User: The target is nitrate reductase from Cyanophyceae, possibly a single domain of it.

Target sequence: MGLFDSSAANKISPAQLQQLKAWVYQTLSLDESSTPVSISQLTCTEPGCPPLETVIAVMTQPPKTYKIHQPAVEIEKDDIVQALNAKDS

Starting minibinder sequence: SAKNEIIRIIERFLKIKMLSFNDGYRAFAEILKAENKKDEKFISDQKFQRALEDFILLLIKTAGKPASKKDSRLYKKALRRILKAVKKVQ

A model of the two together, with the target as the first chain:
């Protein structure tokens, strides 16, 4: 769980952030120029919870949020597809 | 910088006497756009990200409802929380 870099554990690069956003836009068939997407990495402090979780906010009307119980750096396309499709159903 | 831009956005919206849902939605969208300027310290700042999450949840909860003084006060409180957090990112 987490990165090998102990000083900046689970720090996401700008390129990886853009990759995550691109997958969100692709999965939801949204236009990047018209719909802002935010990706936030938050700590989870509850016992038994993974240390980090990722929240995706999509500024549709109404706006929606999605949560993935993984650090942002570990998220792959299938994780995005699964989380976004599960919430929409 | 993204920090200063977000501060200016929030201060502009806080000058509005009564914030509508549309005002809140646009404030949030402008903050997100400013955040996307490759300043990765915002994505990892817990207070800032929690304040943003709370604001979007408030917007979702109040979407489609008539404008109210109570909701305007809640939007302003949420914006002030984001402002406080942004000033401490660094």
């Amino acid at each position: 769980m987490g990165l090998f870099d102990s000083s900046a554990a689970n720090k996401i690069s700008p390129a990886q952030l853009q990759q995550l956003k691109a997958w969100v836009y692709q999965t939801l068939s949204l236009d990047e120029s018209s719909t802002p997407v935010s990706i936030s990495q938050l700590t989870c402090t509850e016992p038994g919870c993974p240390p980090l979780e990722t929240v995706i906010a999509v500024m549709t009307q109404p706006p929606k949020t999605y949560k993935i119980h993984q650090p942002a750096v570990e998220i792959e396309k299938d994780d995005i597809v699964q989380a976004l499709n599960a919430k929409d159903s | 910088s993204a920090k200063n831009e977000i501060i200016r956005i929030i201060e502009r919206f806080l000058k509005i006497k009564m914030l509508s849902f549309n005002d809140g939605y646009r404030a949030f969208a402008e903050i997100l756009k400013a955040e996307n300027k490759k300043d990765e310290k915002f994505i990892s700042d817990q207070k800032f990200q929690r304040a943003l999450e709370d604001f979007i949840l408030l917007l979702i909860k109040t979407a489609g409802k008539p404008a109210s003084k109570k909701d305007s006060r809640l939007y302003k409180k949420a914006l002030r929380r984001i402002l406080k957090a942004v000033k401490k990112v660094q």

Advisor: All structures and outcomes discussed here come from computational prediction rather than laboratory measurement.

User: What does Lys33Arg do in the binder's second helix?

Advisor: Predicted stability is essentially unchanged. Neither lysine nor arginine makes lasting contact with the target here, and the starting design remains the reference.

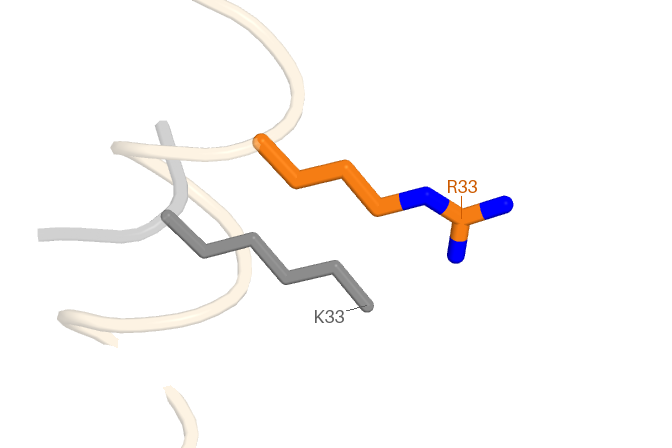
Lys33Arg, with the old side chain in gray and the new in orange; target residues, blue in close-ups, are too distant to appear. Each close-up shows one of several predicted models, with close polar atoms joined by dashes; the text counts only contacts that most of the models share.

User: And Leu74Ala, in the fifth helix?

Advisor: This variant is expected to bind about as well as the reference. Neither side chain steadily touches the target, which may be why trimming is tolerated. Leu74 stays.

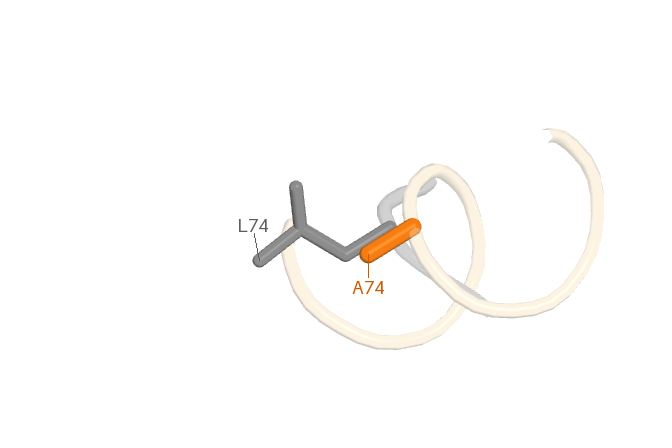
Leu74Ala, with no target residue near enough to draw.

User: What about Arg50Asp, in the fourth helix?

Advisor: It is predicted to destabilize the complex. Arginine lies against target Leu42 and hydrogen-bonds to the backbone of target Thr43. The variant cannot be placed reliably, so its contacts are unknown, but a short acid plausibly cannot do the same job.

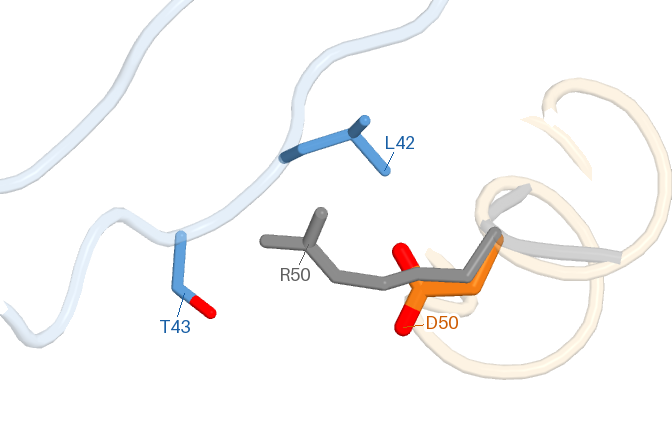
Arg50Asp overlaid on the reference pose, beside target Leu42 and Thr43.

User: How does Ile60Phe fare, further along that helix?

Advisor: The variant is expected to be a weaker binder. Isoleucine nestles against target Pro63, Lys64 and Thr65. An aromatic ring may be too bulky there, although the variant's position on the target is too uncertain to confirm that.

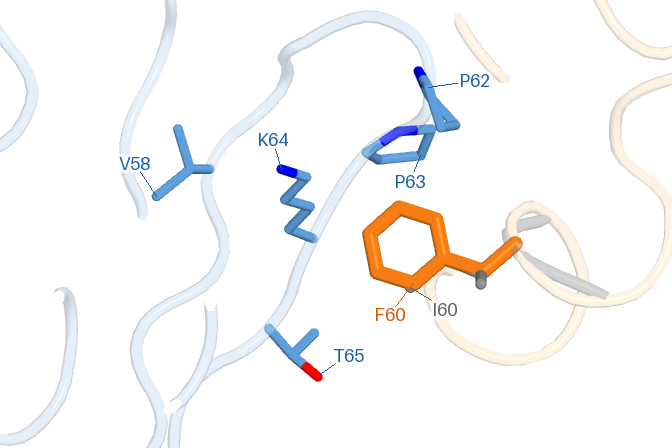
Ile60Phe overlaid on the reference pose, near target Pro63, Lys64 and Thr65.

User: What happens with Arg50Gln?

Advisor: This substitution is predicted to destabilize the complex. Where arginine engages target Leu42 and Thr43, glutamine yields no dependable binding arrangement. Since it is neutral, the trouble at this position probably goes beyond aspartate's negative charge.

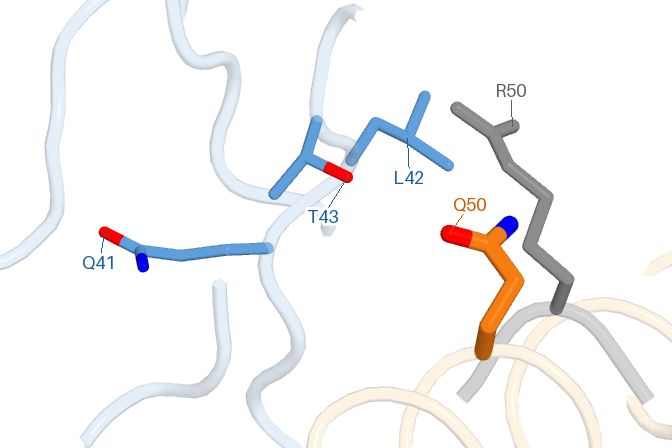
Arg50Gln with target Gln41, Leu42 and Thr43.

User: What about Glu35Lys, in the second helix?

Advisor: It is predicted to stabilize the complex greatly, and the variant becomes the reference. Glutamate has no persistent target contact, whereas lysine hydrogen-bonds to target Ser38 and the backbone of Ile39. Its amine can donate to a backbone carbonyl, which a carboxylate cannot.

Nearby, binder Asn36 gains a hydrogen bond to the backbone of target Val37, while binder Asp39 meets target Leu17 and forms a salt bridge with target Lys21. Lysine thus seems to help seat this whole stretch.

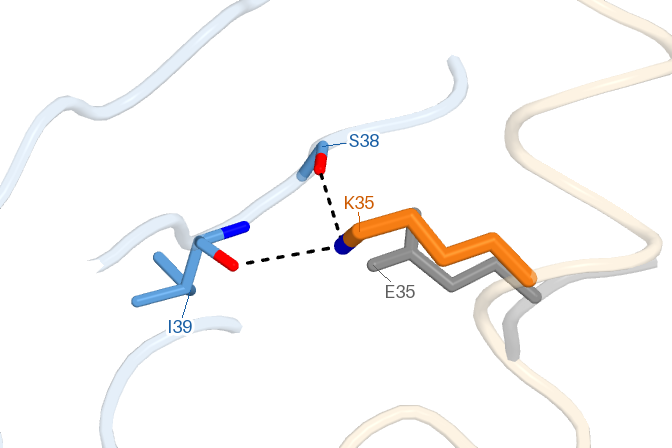
Glu35Lys with target Ser38 and Ile39.

User: How does Tyr25Trp compare, in the same helix?

Advisor: A much weaker binder is expected. Both rings rest against target Met59, Gln61 and Pro63, but only tyrosine hydrogen-bonds to the Met59 backbone. Its hydroxyl probably supplies an anchor that a larger ring cannot replace, and Tyr25 stays.

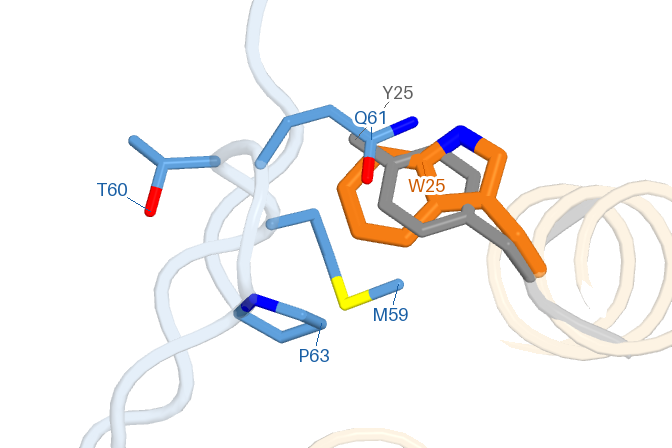
Tyr25Trp with target Met59, Thr60, Gln61 and Pro63.

User: And Arg50Tyr?

Advisor: Tyrosine here is predicted to destabilize the complex. Like arginine, it touches target Leu42 and hydrogen-bonds to Thr43, in its case through the target backbone, so local contacts explain little. Binder Ser44 does lose its hydrogen bond to target Gln41, suggesting that arginine's long, flexible, charged side chain better suits the surrounding interface.

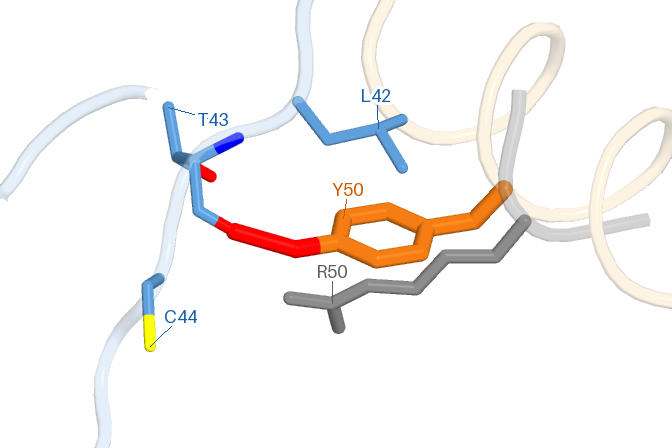
Arg50Tyr with target Leu42, Thr43 and Cys44.

User: What does Gln49Asn do, next door?

Advisor: This variant is expected to be a stronger binder and becomes the reference. Asparagine keeps glutamine's hydrogen bond to target Ser40 and its contact with Ser40 and Leu42, adding a bond to the target's Gln41 backbone. Binder Glu53 gains a salt bridge with target Lys67, while binder Ile43 loses touch with Gln41. The shorter side chain may simply fit better against this strand.

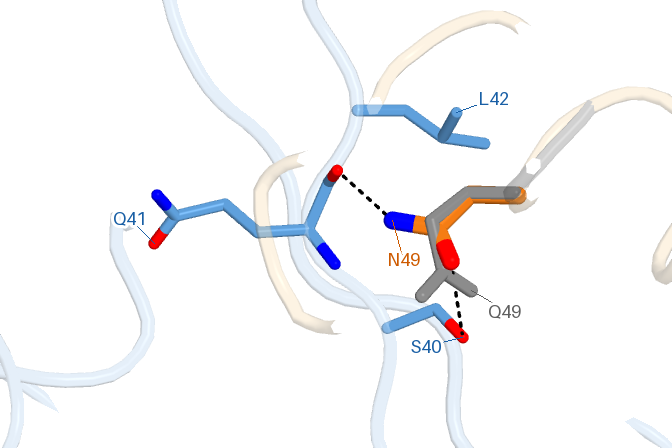
Gln49Asn with target Ser40, Gln41 and Leu42.

User: What about Phe21Leu, in the second helix?

Advisor: It is predicted to destabilize the complex. Phenylalanine only grazes target Pro63, and leucine makes no lasting contact. However, binder Tyr25 loses its hydrogen bonds to the backbone of target Met59 and Thr60, and binder Leu32 separates from Met59. The ring may therefore help position other binder residues.

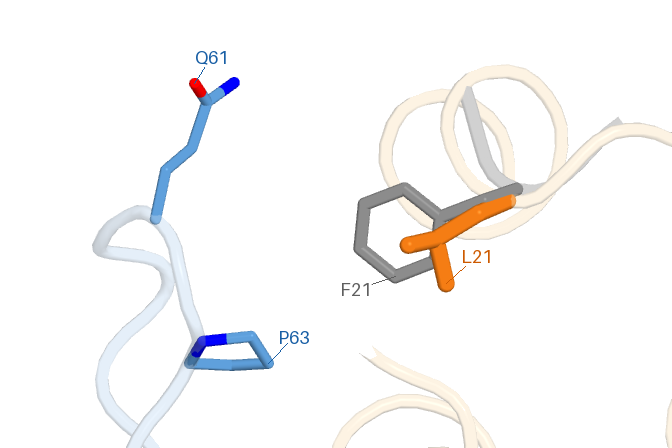
Phe21Leu with target Gln61 and Pro63.

User: How does Asp39Asn fare, in the third helix?

Advisor: It is expected to make a far weaker binder. Aspartate touches target Leu17 and pairs with target Lys21, while asparagine holds neither. Binder Ile43 also loses Leu17, although binder Lys35 gains a hydrogen bond to target Ser40. Because the size barely changes, the missing negative charge is the likely cause.

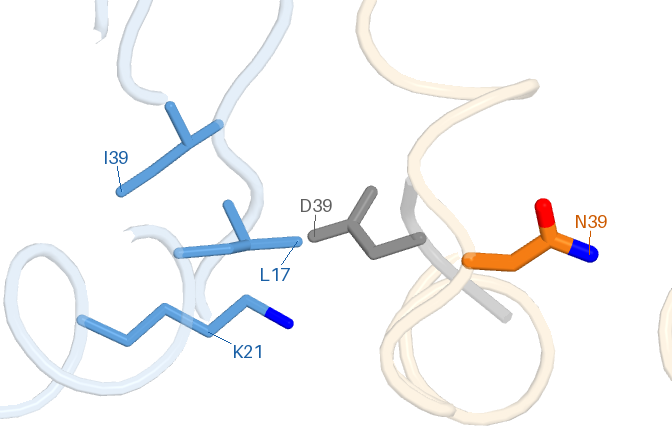
Asp39Asn with target Leu17, Lys21 and Ile39.

User: And Ala29Arg, in the second helix?

Advisor: Predicted stability stays about level, so the reference stands. Alanine brushes target Pro36 and Met59, whereas arginine leans on Pro36 and hydrogen-bonds to the backbone of target Ser34. The cost of immobilizing a long side chain may offset those contacts.

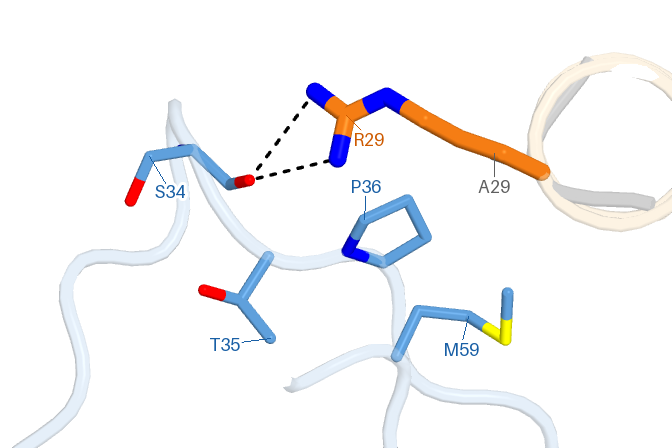
Ala29Arg with target Ser34, Pro36 and Met59.

User: What happens with Asp39Glu?

Advisor: Binding is expected to be much the same, and Asp39 stays. Glutamate preserves the contact with target Leu17 and the salt bridge to Lys21, supporting the idea that charge matters. It also touches target Ile39 and bonds to its backbone, but binder Asn36 loses its hydrogen bond to Lys21.

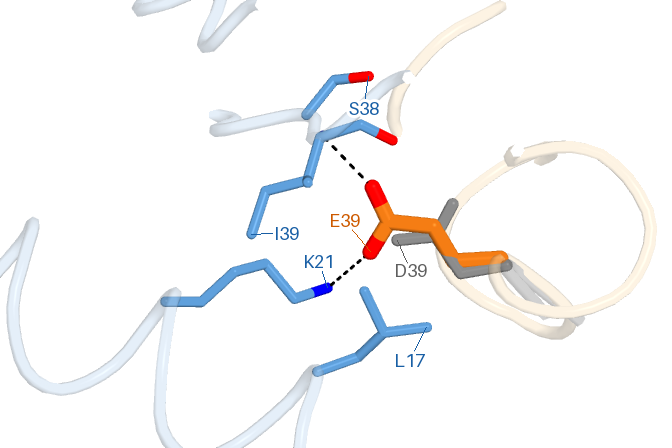
Asp39Glu with target Leu17, Lys21 and Ile39.

User: What about Leu32Val, in the second helix?

Advisor: Valine is predicted to stabilize the complex, making this variant the reference. It retains leucine's contacts with target Pro36 and Ser38 but gives up Met59. Binder Ile56 shifts from target Ala57 to Met59, binder Ile43 regains target Gln41, and binder Glu53 loses its salt bridge to target Lys67. Amid these trades, the smaller side chain may let the helices settle more comfortably.

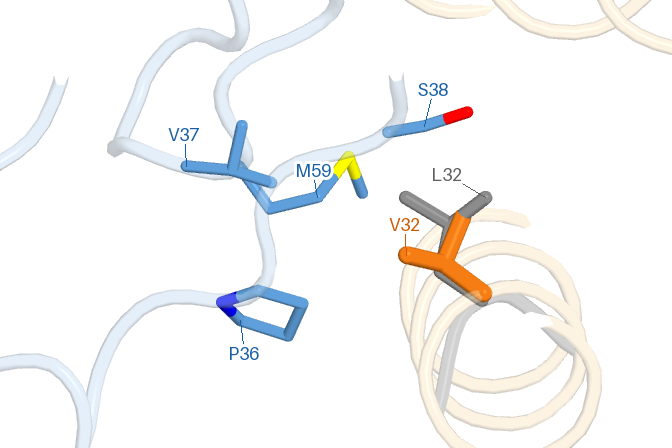
Leu32Val with target Pro36, Ser38 and Met59.

User: How does Lys35Arg compare?

Advisor: The variant is expected to be a weaker binder. Arginine keeps the hydrogen bond to the target's Ile39 backbone but switches from target Ser38 to Ser40. Target Gln41 also loses its contact with binder Ile43 and its backbone bond to binder Asn49. Positive charge alone seems insufficient, and lysine's compact tip probably fits better.

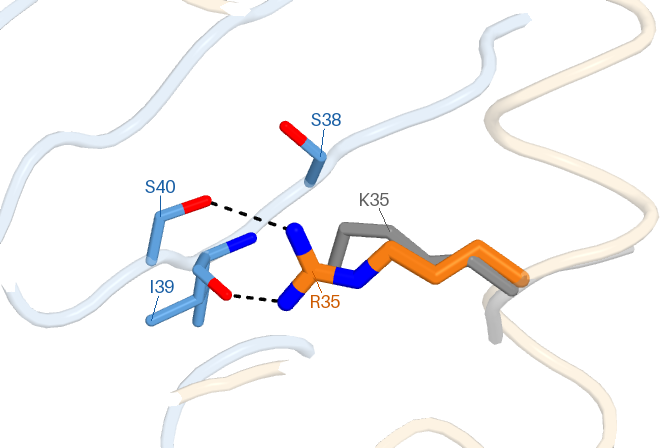
Lys35Arg with target Ser38, Ile39 and Ser40.

User: And Asn49Ser?

Advisor: No appreciable change in stability is predicted, so Asn49 stays. Serine still touches target Leu42 but lacks asparagine's hydrogen bonds to target Ser40 and Gln41. This suggests that small size matters more here than those bonds.

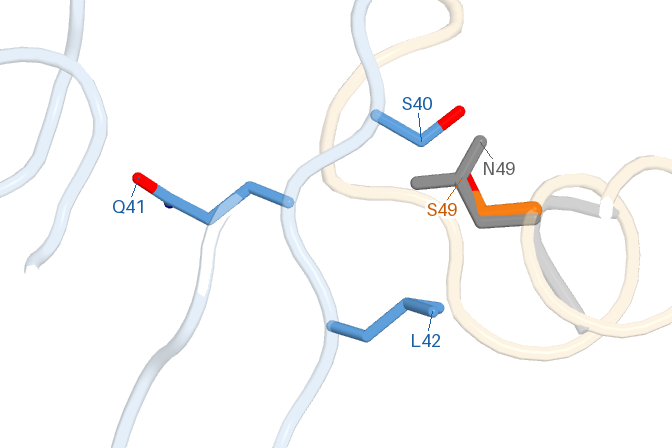
Asn49Ser with target Ser40, Gln41 and Leu42.

User: Which design comes out best overall?

Advisor: The one carrying Leu32Val, Glu35Lys and Gln49Asn. It is expected to be a much stronger binder than the start, and its interface is modelled with confidence.

Its sequence: SAKNEIIRIIERFLKIKMLSFNDGYRAFAEIVKAKNKKDEKFISDQKFNRALEDFILLLIKTAGKPASKKDSRLYKKALRRILKAVKKVQ

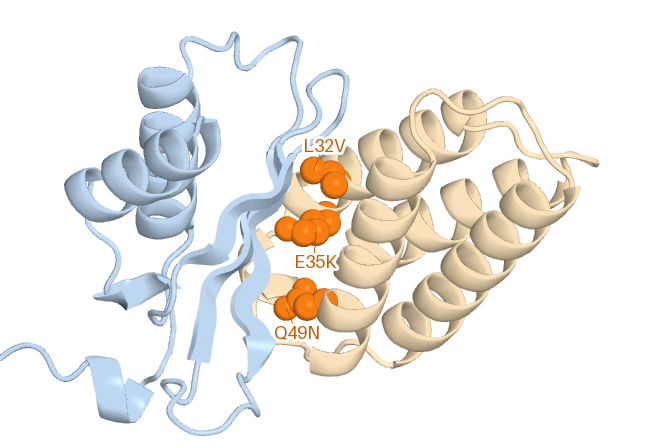
The final complex, with the target pale blue, the binder pale orange and the side chains from Leu32Val, Glu35Lys and Gln49Asn as orange spheres.

User: What does this target want from a binder?

Advisor: The predictions favor well-fitted polar side chains along the target strand from Val37 to Thr43: lysine at binder position 35, a short residue such as asparagine or serine at 49, and arginine at 50. Binder Asn36, Ile43 and Gln46 also line this strand, though no variant tests them. Binder position 39 calls for an acid, either aspartate or glutamate, facing target Lys21.

Around target Met59 and Pro63, the predictions favor binder Tyr25 with its bonds to the target backbone, Phe21 as its apparent support, and Ile60. Compact valine suits binder position 32, against target Pro36.

They argue against neutralizing binder position 39, replacing Arg50, shrinking Phe21, or putting bulkier residues at 25, 35 and 60. The substitutions tried at binder positions 29, 33 and 74 offer no predicted gain.